# Nanobody mutations at the surface of a thymidylate kinase

The target is thymidylate kinase from Oceanospirillales, possibly just one domain of it. Its binding site combines several strands, a neighboring helix and the end of the chain.

Target sequence: MEYAKLQSMVDCHQVREGLLKISETGNGWAVVVEDLSGHQFPLTDQHGHEKLYHSLDNATGVLKKLGVIQINVVESF

Starting nanobody: QVQLVESGGGLVQPGGSLRLSCAASGRYPVDSSDNWVRQPPGKGLEWVSGIILLGGTTVYADSVEGRFTIIRDNDKKMVYLQMTSLKTEDTAVYYCAKDSSDEPGSLGGLISEGQGTQVTVSS

Numbering runs sequentially along each chain, not by an antibody scheme. All structures and outcomes here are computed predictions, untested by experiment.

Initially, the binder's first loop, including Gly26 through Val30, lies along the target strand containing Ile71 through Val74. Each mutant is made from and compared with the current lead, beginning with the starting nanobody.

## The loop along the target strand

What does G26A do to the binder?

Prediction: It is expected to be a weaker binder and is not kept. Binder Gly26 hydrogen-bonds through its backbone to target Glu75, whereas the alanine mutant cannot be placed reliably. The loop may need a backbone shape that favors glycine.

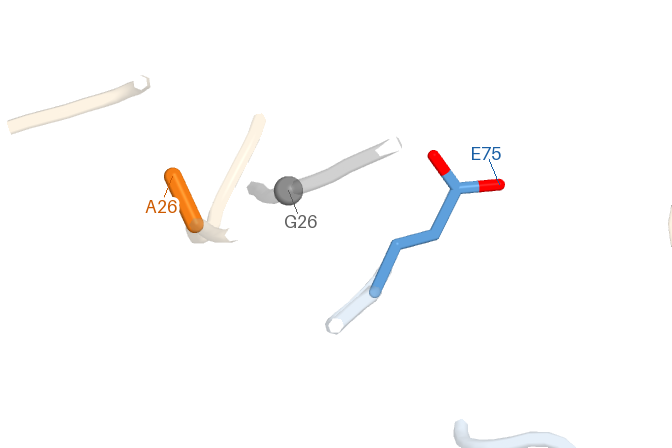
G26A near target Glu75, with the old side chain in gray, the new one in orange and target residues in blue. Only one of the repeated predictions is pictured each time, with dashes for its possible hydrogen bonds; the text counts only contacts that most of the models share.

How does R27G fare?

Prediction: Predicted binding is much weaker. Binder Arg27 forms a salt bridge with target Glu17 and rests against target Asn72 and Val74. Glycine offers neither the charge nor the long side chain, which may explain why no dependable complex emerges.

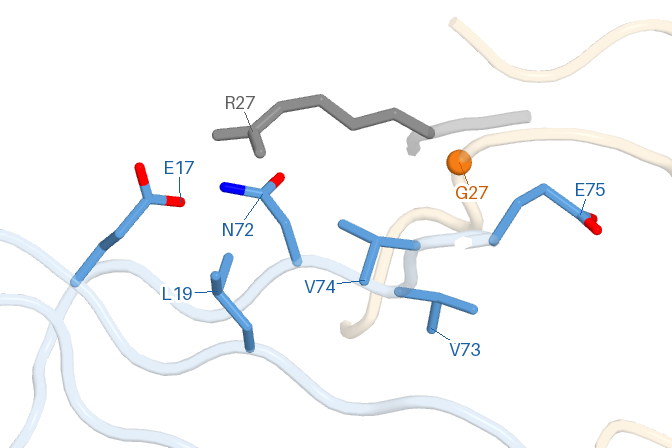
R27G overlaid on the earlier pose, with target Glu17, Asn72 and Val74.

And R27L, at the same position?

Prediction: This mutation is predicted to be very damaging, leaving the binder's placement uncertain. Leucine could in principle touch target Val74, but cannot pair with target Glu17. Hydrophobic bulk alone seems a poor substitute for arginine.

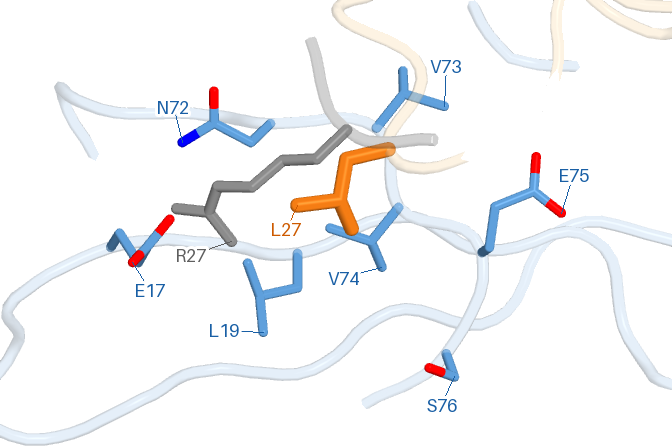
R27L overlaid on the earlier pose, with target Glu17, Leu19 and Val74.

What happens with Y28A/P29L?

Prediction: The mutant is predicted to bind far more weakly. Binder Tyr28 lies against target Val73, their backbones hydrogen-bonded, while binder Pro29 only grazes target Ile71 and Asn72. No reliable arrangement replaces these contacts. Losing the aromatic ring, proline's rigidity or both could be responsible.

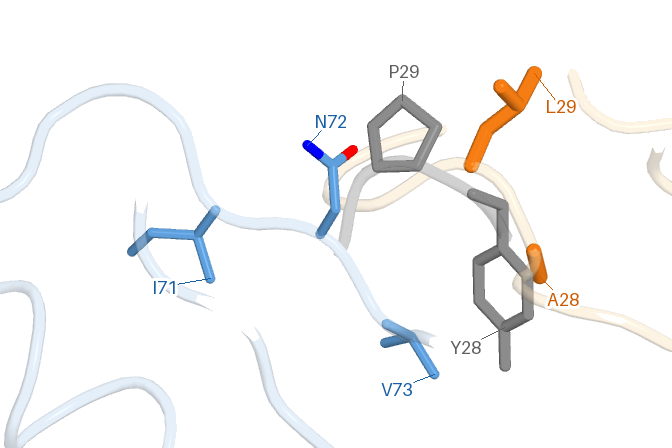
Y28A/P29L overlaid on the earlier pose, with target Ile71, Asn72 and Val73.

What is the effect of R27P/P29H?

Prediction: A much weaker binder is expected, with no clear position on the target. Proline removes the salt bridge to target Glu17 and constrains the backbone, while histidine replaces the rigid ring near target Ile71. Their effects cannot be separated.

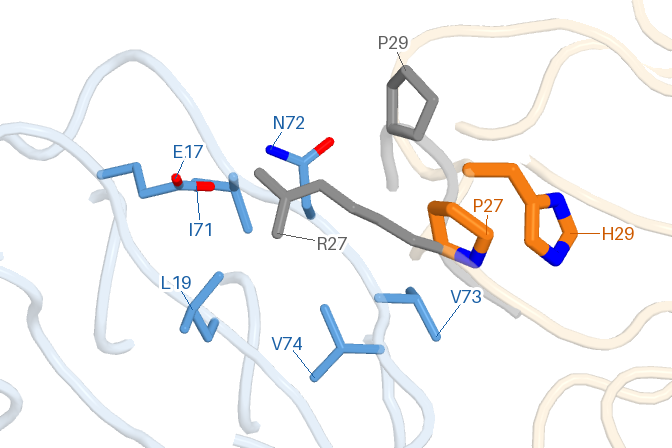
R27P/P29H overlaid on the earlier pose, with target Glu17, Ile71 and Asn72.

How does G26L compare with the current lead?

Prediction: Predicted binding is far weaker. The mutant has no trustworthy placement in which to trace the backbone bond to target Glu75. A bulky side chain may crowd or reshape the loop.

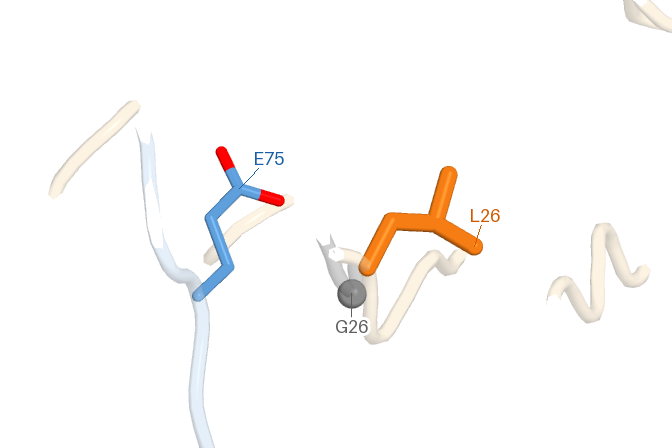
G26L beside target Glu75.

What about G26I?

Prediction: It too is predicted to be highly damaging. Where glycine bonds to target Glu75, isoleucine leaves the complex unresolved. Branching next to the backbone probably restricts the shapes available.

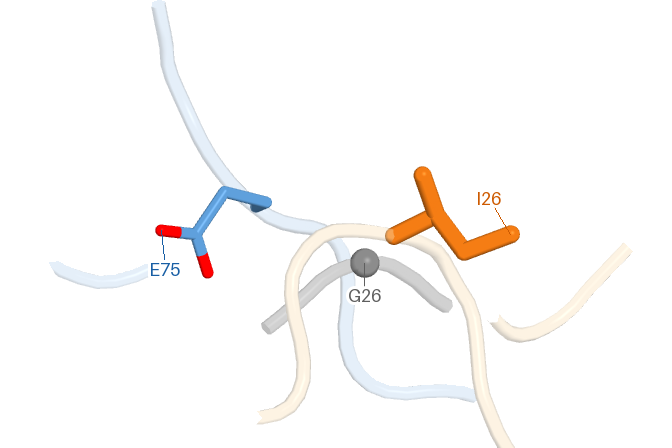
G26I beside target Glu75.

What follows from G26K?

Prediction: This mutant is expected to be a much weaker binder. Lysine could in principle add a salt bridge to target Glu75, glycine's hydrogen-bond partner, but no convincing fit appears. Complementary charge apparently does not make up for losing glycine.

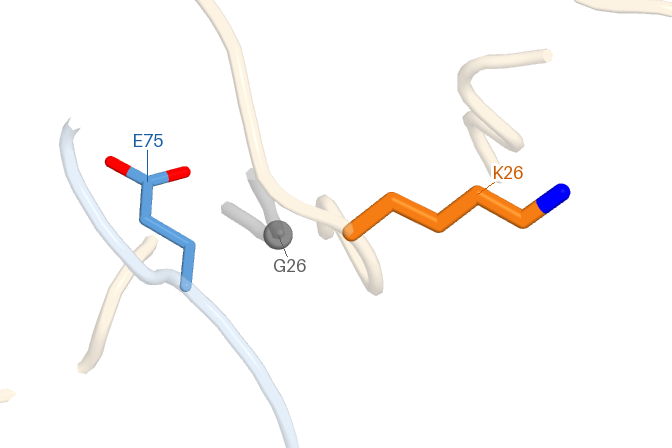
G26K beside target Glu75.

How does the binder respond to R27L/Y28Q?

Prediction: It is predicted to bind much more weakly, and its orientation is uncertain. The pair removes the charge facing target Glu17 and the ring at target Val73. R27L alone already carries a large predicted cost, so glutamine's share is unknown.

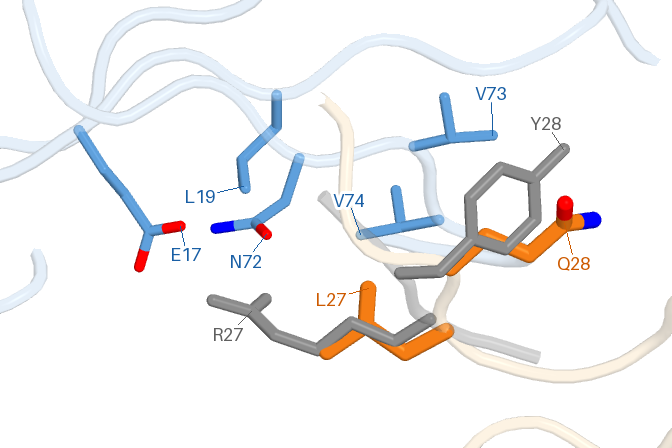
R27L/Y28Q overlaid on the earlier pose, with target Glu17, Val73 and Val74.

Where does G26N/P29I stand?

Prediction: The pair is predicted to be severely damaging. Neither the bond to target Glu75 nor the light touch on target Ile71 and Asn72 can be followed into a reliable complex. Asparagine can often adopt glycine-like backbone shapes, but the accompanying mutation prevents judging it alone.

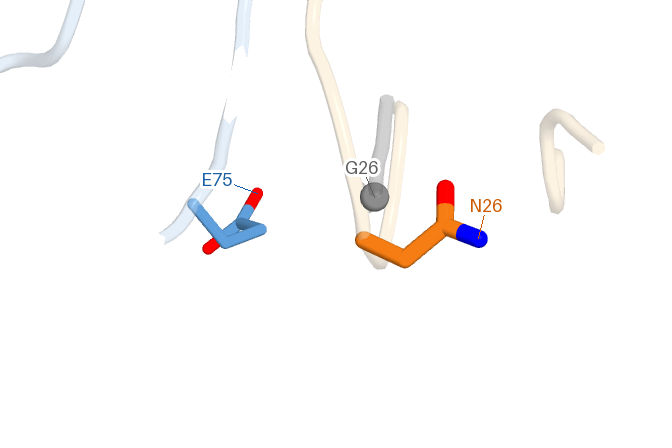
G26N overlaid on the earlier pose, with target Glu75.

## The target helix and the adjoining strand

What comes of G26D/L54Y?

Prediction: Predicted binding is much weaker, so the starting nanobody remains the current lead. Binder Gly26 bonds to target Glu75, and binder Leu54 just brushes target Lys64; the mutant's contacts are uncertain. Aspartate may distort the loop or repel the glutamate, though tyrosine could also contribute.

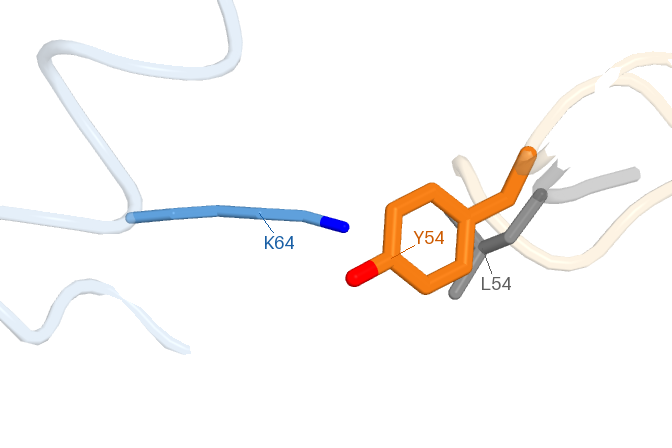
L54Y overlaid on the earlier pose, with target Lys64.

What does V30I/D31N do?

Prediction: This mutant is predicted to bind far more tightly and becomes the current lead. Binder Ile30 keeps valine's backbone bond to target Ile71 and its contacts with target Leu56 and Ile71, trading target Thr60 and Val73 for Leu20. Binder residue 31 has no lasting target contact before or after.

The binder also shifts, bringing its Gln3, Val5 and Ala23 against target Phe77. It gives up the original Gly26 bond to target Glu75, along with packing of its Arg27 against target Asn72 and its Asn74 against target Leu56. This mutant alone cannot show which mutation matters.

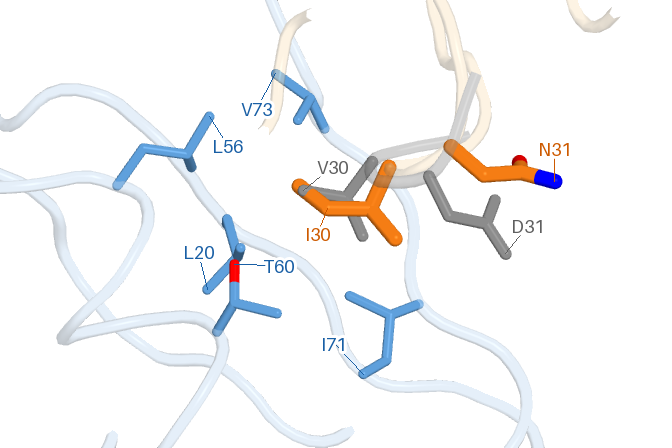
V30I/D31N with target Leu20, Leu56, Thr60, Ile71 and Val73.

How does Y28N affect the current lead?

Prediction: The mutation is predicted to be very damaging and is dropped. Binder Tyr28 now rests against target Val73 and Glu75, hydrogen-bonding to the glutamate as well as pairing backbones with the valine. With asparagine, no dependable fit is found. This single mutation suggests that tyrosine's ring and reach matter.

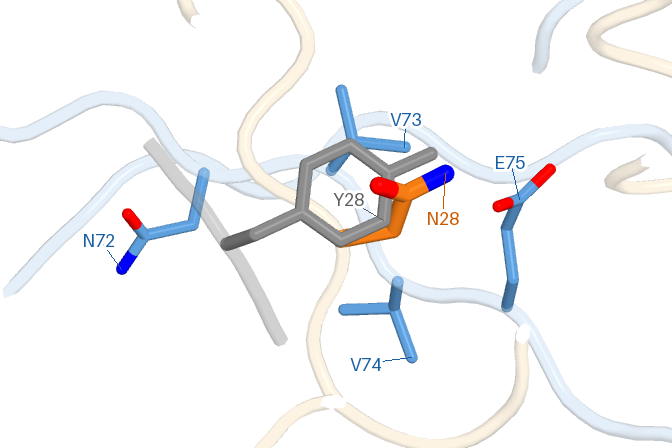
Y28N overlaid on the earlier pose, with target Val73 and Glu75.

What about the reversal I30V?

Prediction: Predicted binding is stronger, and this mutant becomes the current lead, retaining Asn31. Binder Val30 exchanges target Leu20 for Val73, still touching target Leu56 and Ile71 and keeping the backbone bond. The smaller side chain seems to fit this hydrophobic patch better.

Only D31N now differs from the start, which isolates it as the source of the large predicted gain. Direct contacts at that position do not explain the effect; removing the negative charge may alter the loop's preferred shape.

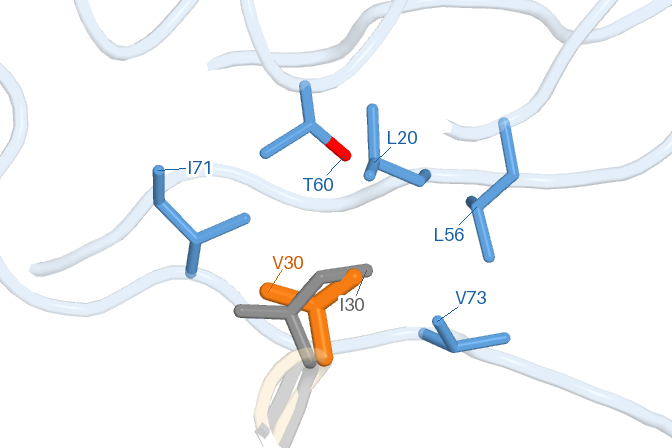
I30V with target Leu20, Leu56, Ile71 and Val73.

How does G26D/G55D fare?

Prediction: A far weaker binder is expected, so the current lead stays. Binder Gly26 now pairs backbones with target Glu75, and the backbone of binder Gly55 bonds to target Asp57. The mutant cannot be positioned with confidence. Each mutation replaces a flexible residue with an acid near another acid, so strain or repulsion at either site is plausible.

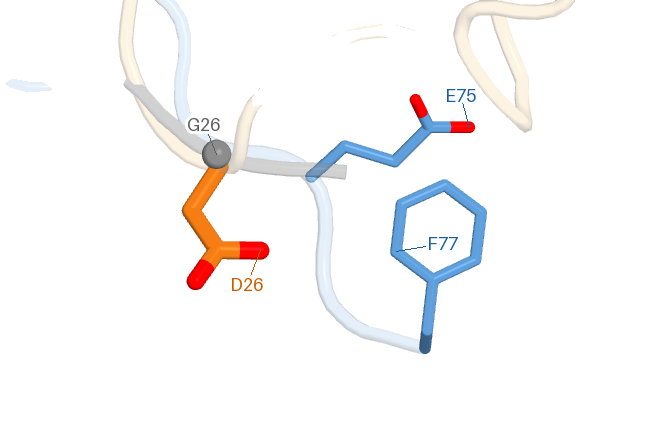
G26D with target Glu75 and Phe77.

What happens with P29N/L53G?

Prediction: The mutant is predicted to bind much more weakly and is not kept. Binder Asn29 gains a backbone hydrogen bond to target Asn72, which proline only skims, but binder Gly53 loses leucine's contact with target Leu56.

The binder shifts, and its Gln3, Val5 and Ala23 leave target Phe77. Contacts seen at the start return between binder Gly26, Asn74 and Asp75 and target Glu75, Leu56 and Trp29, respectively. Lost packing may outweigh the added hydrogen bonds, although neither mutation is tested alone.

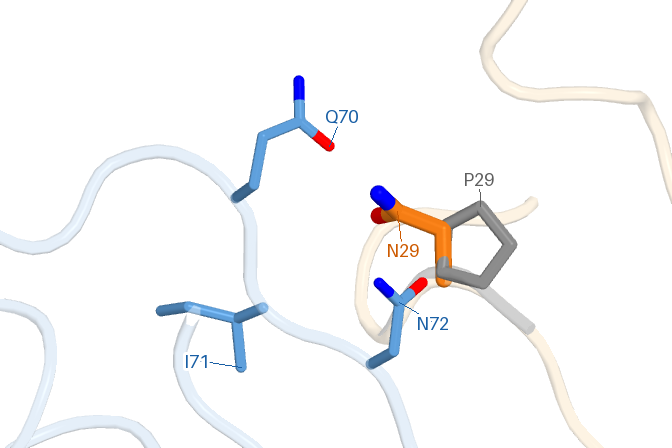
P29N with target Gln70, Ile71 and Asn72.

## The whole interface

The best design overall is the starting nanobody with D31N. It is predicted to bind far more tightly than the start, with moderate confidence in the modelled interface.

Final sequence: QVQLVESGGGLVQPGGSLRLSCAASGRYPVNSSDNWVRQPPGKGLEWVSGIILLGGTTVYADSVEGRFTIIRDNDKKMVYLQMTSLKTEDTAVYYCAKDSSDEPGSLGGLISEGQGTQVTVSS

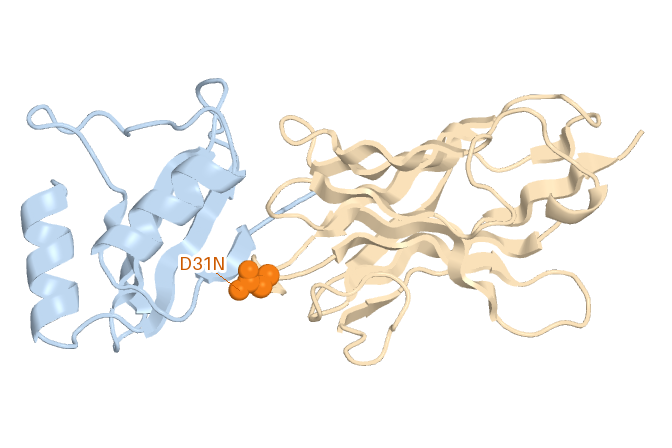
The final complex, with the target in pale blue, the binder in pale orange and the D31N side chain as orange spheres.

The predictions favor a binder loop that pairs its backbone with target Ile71, Val73 and Glu75. Within that loop they favor glycine at 26, a long positive arginine at 27 for target Glu17 and Glu34, and an aromatic, hydrogen-bonding tyrosine at 28. Compact valine is preferred to isoleucine at 30, and neutral asparagine to aspartate at 31.

Around this core, binder Gln3, Val5, Ala23 and Ser25 meet the ring of target Phe77, and binder Arg72 forms a salt bridge with target Glu75. Binder Leu53, Leu54 and Gly55 engage the target helix at Leu56, Asp57 and Thr60. None of these supporting positions is tested individually.

The predictions argue against adding a side chain at binder position 26, removing the charge and reach at 27, or losing the ring at 28. Keeping binder Pro29 and the helix-facing residues also looks prudent, though that evidence comes only from paired mutations.